Antibody Fv variants against a DUF6908 domain-containing protein

The target is a DUF6908 domain-containing protein, or one domain of it: MQTILHILKSAGGWNPGLSLTIDNAPYMPLVIEALDELGPCGLPALSVAHYGEQNGDLMRDPEMCFELSLAGSIADLNPFYYRNDYIGCEQWSRFITGTDYAYVCNLHRQHVSFAKVWDRNLQSQGFAEAFEQQRKQAA

The starting binder is an antibody Fv: VH: QVQLVQSGAEVKKPGASVKVSCKAFGYNLNRSFLHWVRQAPGQGLEWVGWIFPYNDATNYAQKFQGRVTMTRDTSISTAYMELSRLRSDDTAVYYCARPAGRSPEPYIWGQGTMVTVSS VL: DIQMTQSPSSVSASVGDRVTIACRASESVIYRLNWYQQRPGKAPQLLIYAASSLQSGVPSRFSGSGSGTDFTLTINSLQPEDFATYYCQQKYGGSSTFGGGTKLEIK

Predicted starting complex, target first:
């Protein structure tokens, strides 16, 4: 999710209460927000989502949640959650059960693969550029 | 098992301070926000604030800004909420709670700590 | 702060009834809304998280719906143990706010 990391850097990084909505017509808006708990490995977590609308309800299409690792100067987003309301799908590839960390290896690989495809789409659709334009107009 | 155990009931006079403890069992205290919520007798739930143990960040409801301090001691897996300049309308049960999120884990609340402020 | 308006403030219903409780946010919370049950003398217990996701161990007669600003909790086939006060809670944008509560009384 290099596009998301770029947007986060431009927004001043992850912080509690981070909430960004990026409009980029004709594409669905992209919503990025900090979660109010750490991810499964005890790192800051965020949600990345597109929303559709069905009968007045917002539909996640999709939402993914990631842990943000800041090891030295290297930033990385490691997925742990996927949801798509149109297909009735909700998946946890990494989570905590009591004190134990659970890792669903094949599902996590699918989440990583999906995130790579999604990142290419976000990049080609110009979401990083749309965020910069939006930020400049609000200034 | 994941559990939050709070300190016992307190009786305080107006103008005093109270410090409520919340000890975590069965998980690392640093893994999630810890919320503090109070409930006056016969009233609804009122959010006081949270502490984010990962980076020691806090966020307090505007009503409590300047009177509340939330801290933690990870060596004993315990969080604290201190409320100063107490008044009679601070009489309430004070809960610590682990927030609901993207985890399949059950959400938990402490048992509550009754704080009574009377002259 | 985001204001949460909960209605009705109380409702009387019979065992077996279907009950609907509403919660409205002053601004969009997307789906960052939880529902809690509080029995007299007890700490609140989570029923629904993320607007519509049923917490583990919660009976299937409970369901949540809505997004953005308008949310509902539905109890199908009300049971005697469902006598309690119900609260919504928003957790969007780094703060939290509870609704005023709905007291469910069994006729």

Binder residues are marked HC (heavy chain) or LC (light chain), and unmarked residues belong to the target. Numbering is sequential along each chain. All structures and binding outcomes here are computed rather than measured.

The site spans loops and strands. HC CDR1 and CDR2 meet the loops carrying Trp14, Pro16 and Asp36 to Leu38, while HC CDR3 reaches Leu35, Glu63, Cys65 and Tyr81. The LC covers strand residues including Ser19, Glu33, Tyr51 and Leu58. Each round is compared with the parent sequence, meaning the best design so far.

Round 1. LC Arg32→Ser with LC Ser52→Ala is predicted to be neutral for binding. LC Ser32 only grazes Glu33, where the arginine forms a salt bridge, and LC Ala52 gives up faint contacts with Arg60 and Arg83. HC Ser103 gains a backbone hydrogen bond to Glu37. The bridge seems dispensable in this combination, and the parent sequence stays.

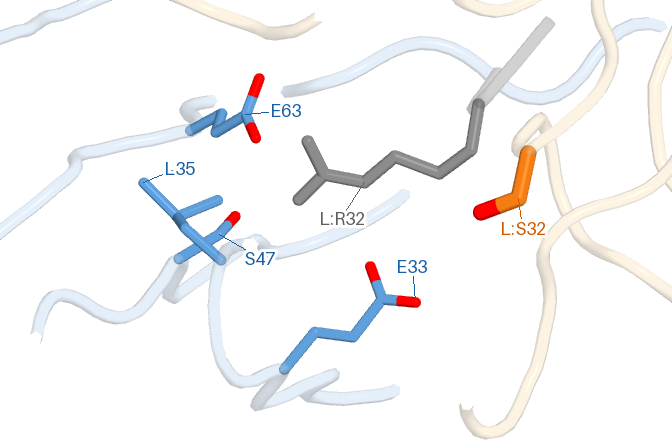
LC Arg32→Ser near Glu33 and Leu35, with the old side chain gray, the new one orange and target residues blue. In every panel, a dashed line is a polar contact in that particular model; the text follows the consensus of the predictions, so the two can differ.

Round 2. Introducing LC Arg32→Gln leaves predicted affinity unchanged. A hydrogen bond to Glu33 replaces the salt bridge, while elsewhere HC Glu105 comes near the similarly charged Glu37. A neutral polar partner apparently serves Glu33 about as well from this position. The edit is not kept.

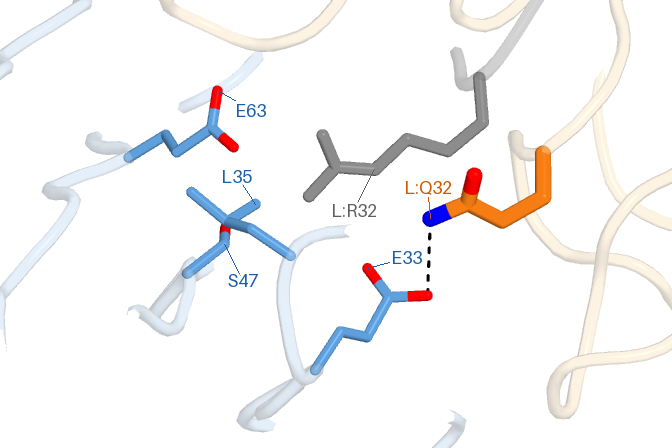
LC Arg32→Gln beside Glu33, Leu35, Ser47 and Glu63.

Round 3. On this prediction, HC Phe52→Asn would make binding weaker. The CDR2 ring rests against Trp14 and Leu38, which the small polar amide hardly reaches. The backbone hydrogen bond between HC Arg31 and Leu38 also disappears. New HC contacts with Asp36, Glu37 and Leu38 do not seem to compensate, and the edit is dropped.

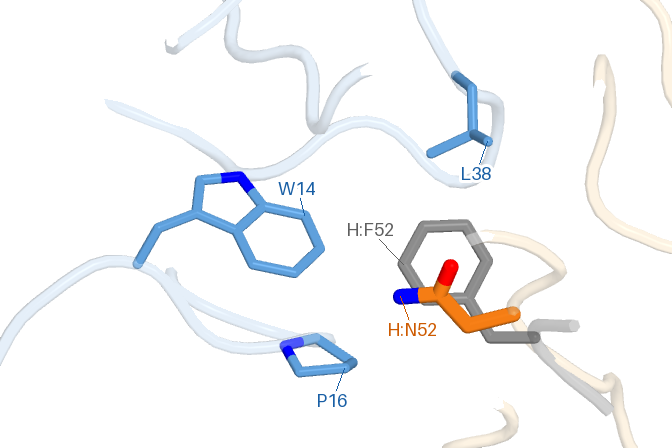
HC Phe52→Asn beside Trp14, Pro16 and Leu38.

Round 4. The binder is modified through LC Gly94→Phe, and its computed affinity holds steady. The CDR3 glycine just brushes Gly17, whereas the ring lies against Pro16 and Gly17. The LC also gains contacts with Val31 and Asp57. The added contact brings no evident benefit, so the parent sequence stands.

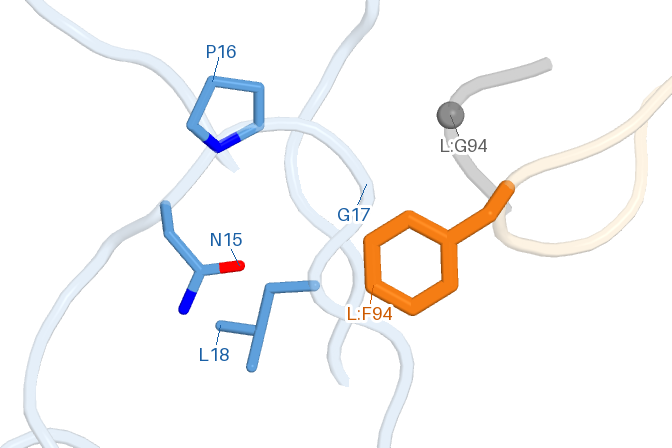
LC Gly94→Phe beside the target stretch from Asn15 to Leu18.

Round 5. The HC Phe33→Asp variant, built from the parent sequence, is predicted to be the weaker binder. The CDR1 phenylalanine contacts Pro16 and Asp36. Aspartate makes a backbone hydrogen bond with Asp36, but loses Pro16 and brings two negative charges together. Repulsion and lost packing are both plausible causes, and the edit is discarded.

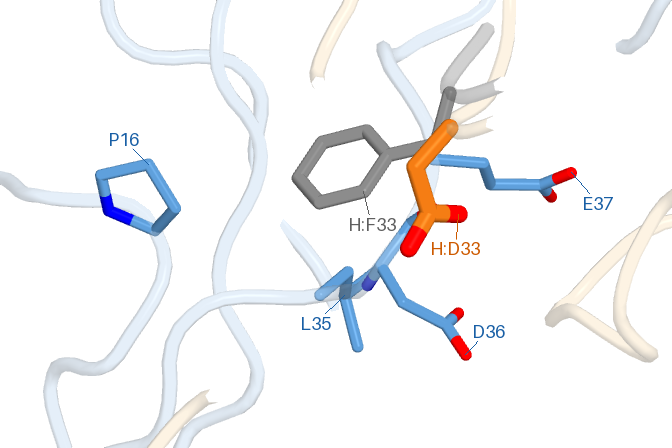
HC Phe33→Asp near Pro16, Asp36 and Glu37.

Round 6. HC Phe52→Tyr appears inconsequential for modelled binding. Tyrosine preserves the contacts with Trp14 and Leu38 and adds Pro16. Set beside round 3, this suggests that the aromatic ring is what suits this nonpolar patch, with the hydroxyl merely tolerated. Phenylalanine stays.

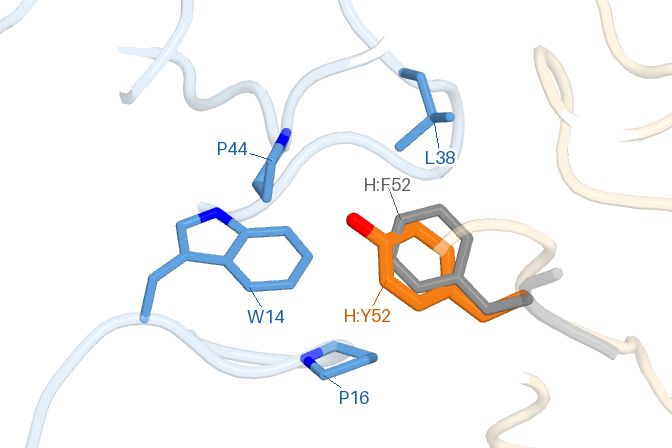
HC Phe52→Tyr among Trp14, Pro16, Leu38 and Pro44.

Round 7. For HC Pro99→Met, the predicted effect on binding is favorable. The CDR3 proline sits against Asp36, yet methionine only skims it, so local contacts do not explain the result. Elsewhere, LC Tyr92 gains a hydrogen bond to Thr21. Removing proline's backbone constraint may let the loop settle differently. The edit enters the parent sequence.

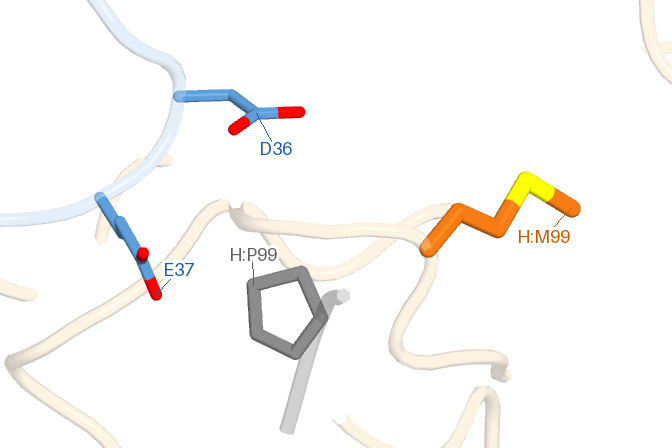
HC Pro99→Met near Asp36 and Glu37.

Round 8. Introducing HC Phe33→Met and HC Arg102→Phe together increases predicted affinity. HC Met33 retains the parent's packing with Pro16 and Asp36 and its backbone hydrogen bond to Asp36. In CDR3, HC Arg102 touches Cys65 and pairs with Glu63, but lies near the positive Arg60. HC Phe102 instead nestles against Leu35, Cys65, Tyr81 and Trp92, a largely hydrophobic group that plausibly suits a ring better. HC CDR2 gains packing along Asp36 to Leu38, while LC Ile30 and LC Ser67 lose Tyr51 and Leu58, respectively. Both edits are carried forward, and neither can be credited alone.

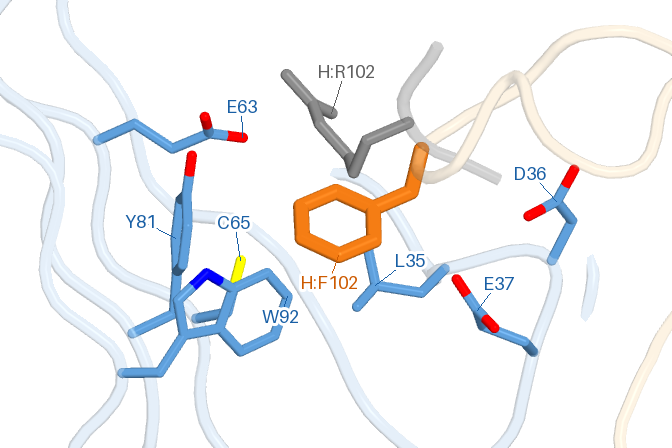
HC Arg102→Phe among Leu35, Glu63, Cys65, Tyr81 and Trp92, with the old binder laid onto the new pose.

Round 9. On this prediction, HC Ala100→Tyr would make binding no different. Both residues have only marginal contact with Asp36, so the larger side chain apparently finds nothing more to engage. Alanine is retained.

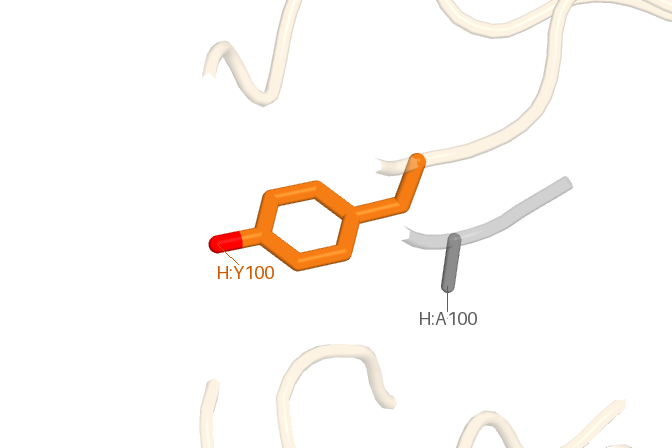
HC Ala100→Tyr, with no target residue close enough to be drawn.

Round 10. With HC Arg31→Ile as the edit, computed affinity falls sharply. Both CDR1 residues bond to Leu38 backbone to backbone, but arginine also hydrogen-bonds through its side chain to the main chain of Leu38 and Gly39. Isoleucine cannot, which probably loosens the hold on this loop. A hydrogen bond between LC Arg32 and Tyr51 is lost too. The edit is dropped.

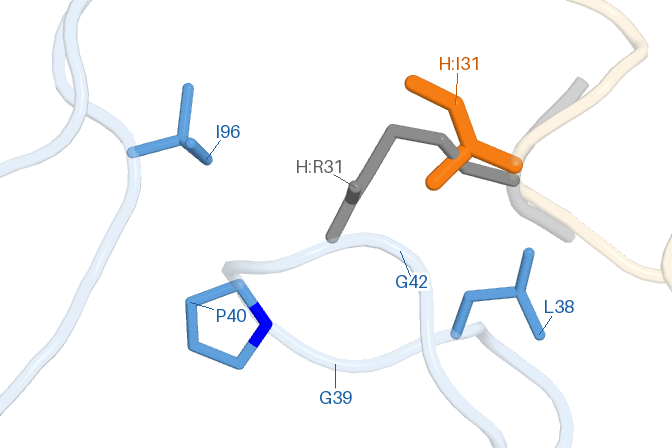
HC Arg31→Ile beside Leu38, Gly39 and Pro40.

Round 11. Built from the parent sequence, the HC Phe52→Ile variant is predicted to be a far weaker binder. Phenylalanine here spans Trp14, Pro16 and Asp36 to Leu38, while isoleucine holds only Leu38. The pose shifts, making new contacts with Pro40, Phe95 and Gly98 but breaking hydrogen bonds to Leu38, Tyr51 and Thr21. Hydrophobicity alone seems unable to replace a broad, flat ring, and the parent sequence stands.

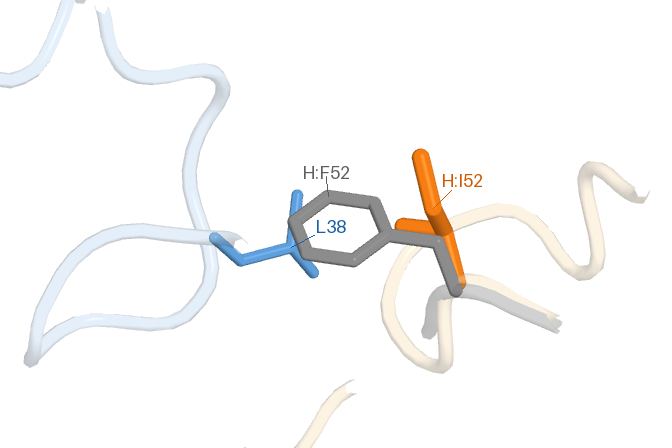
HC Phe52→Ile beside Leu38, with the old binder laid onto the new pose.

Round 12. HC Asn30→Asp with LC Tyr31→Arg appears to matter little for predicted binding. Either residue at HC position 30 scarcely meets Leu38. The LC edit trades packing against Leu58 for a positive charge near Arg60. The bond from LC Arg32 to Tyr51 goes again, suggesting that its loss alone does not explain rounds 10 and 11. Neither edit is kept.

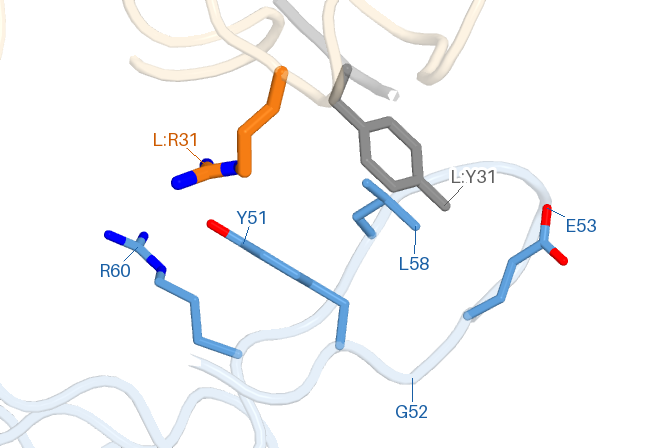
LC Tyr31→Arg near Tyr51, Leu58 and Arg60.

Round 13. LC Tyr92→Arg has a favorable predicted effect on binding. The CDR3 tyrosine leans on Ser19 and hydrogen-bonds to Thr21. Arginine hydrogen-bonds to both and forms a salt bridge with Glu33, although LC Arg32 loses its packing there. A long, positive hydrogen-bond donor seems well matched to these hydroxyls and the neighboring carboxylate. The edit joins the parent sequence.

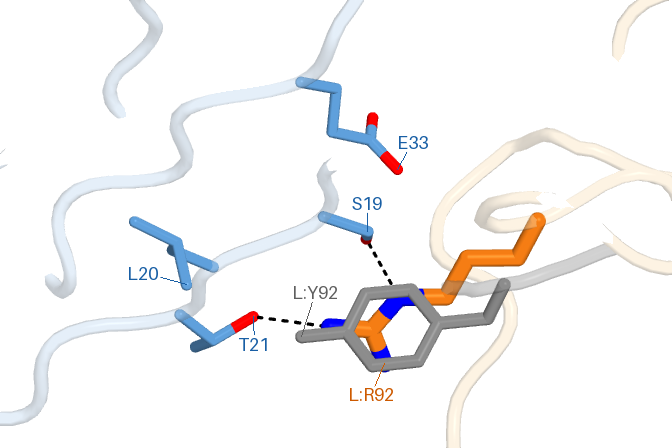
LC Tyr92→Arg beside Ser19, Thr21 and Glu33.

Round 14. Introducing HC Met33→Leu decreases predicted affinity. Both residues pack against Asp36 and bond to its backbone, but with leucine, HC Phe52 loses Asp36 and Glu37, and HC Pro53 loses Leu38. The branched side chain may disturb how the adjacent CDR2 sits. Methionine stays.

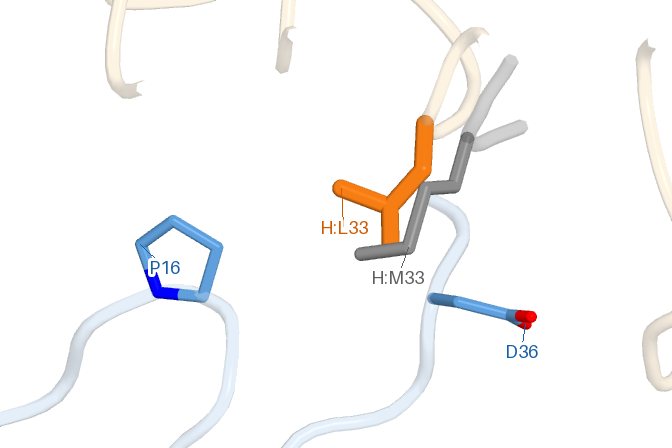
HC Met33→Leu beside Pro16 and Asp36.

Round 15. On this prediction, HC Asn30→Asp alone would leave binding about the same. Amide and acid alike make only glancing contact with Leu38, consistent with a peripheral position. The edit is not adopted.

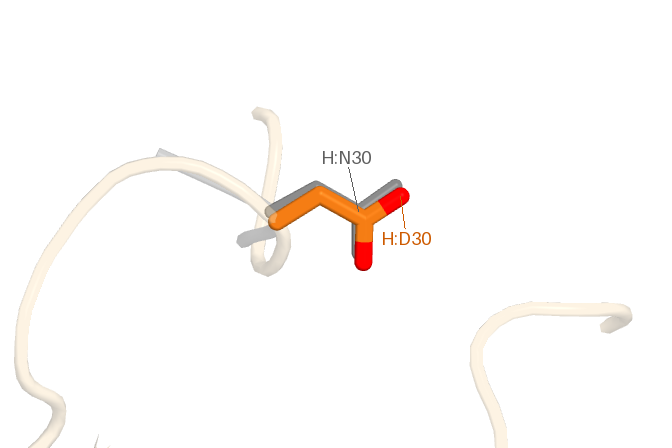
HC Asn30→Asp, with no target residue near enough to be shown.

The best design overall comes from round 13 and carries HC Phe33→Met, HC Pro99→Met, HC Arg102→Phe and LC Tyr92→Arg. Its interface is modelled with confidence, and it is predicted to bind far better than the start.

Its sequence is: VH: QVQLVQSGAEVKKPGASVKVSCKAFGYNLNRSMLHWVRQAPGQGLEWVGWIFPYNDATNYAQKFQGRVTMTRDTSISTAYMELSRLRSDDTAVYYCARMAGFSPEPYIWGQGTMVTVSS VL: DIQMTQSPSSVSASVGDRVTIACRASESVIYRLNWYQQRPGKAPQLLIYAASSLQSGVPSRFSGSGSGTDFTLTINSLQPEDFATYYCQQKRGGSSTFGGGTKLEIK

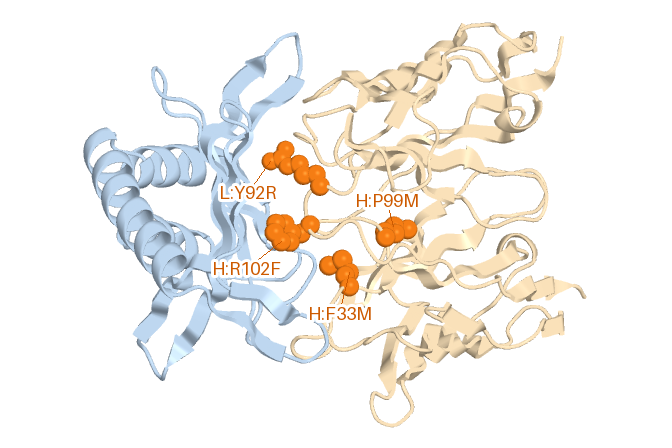
The final complex, with the target pale blue, the binder pale orange and side chains that differ from the start as orange spheres.

Against this target, the predictions favor a close fit to the loop from Asp36 to Gly39. Arginine at HC 31 supplies hydrogen bonds to its backbone, and an aromatic ring at HC 52 links Leu38 with Trp14 and Pro16. They also favor arginine at LC 92, facing Ser19, Thr21 and Glu33, and phenylalanine at HC 102, against Leu35, Cys65 and Tyr81, though that ring is tested only alongside HC Met33. Methionine is preferred to proline at HC 99, for reasons the contacts leave open.

The edits tried at HC 30 and 100 and at LC 31, 32, 52 and 94 make little predicted difference. The choices to avoid, on these predictions, are isoleucine at HC 31, aspartate or leucine at HC 33, and non-aromatic residues such as asparagine or isoleucine at HC 52.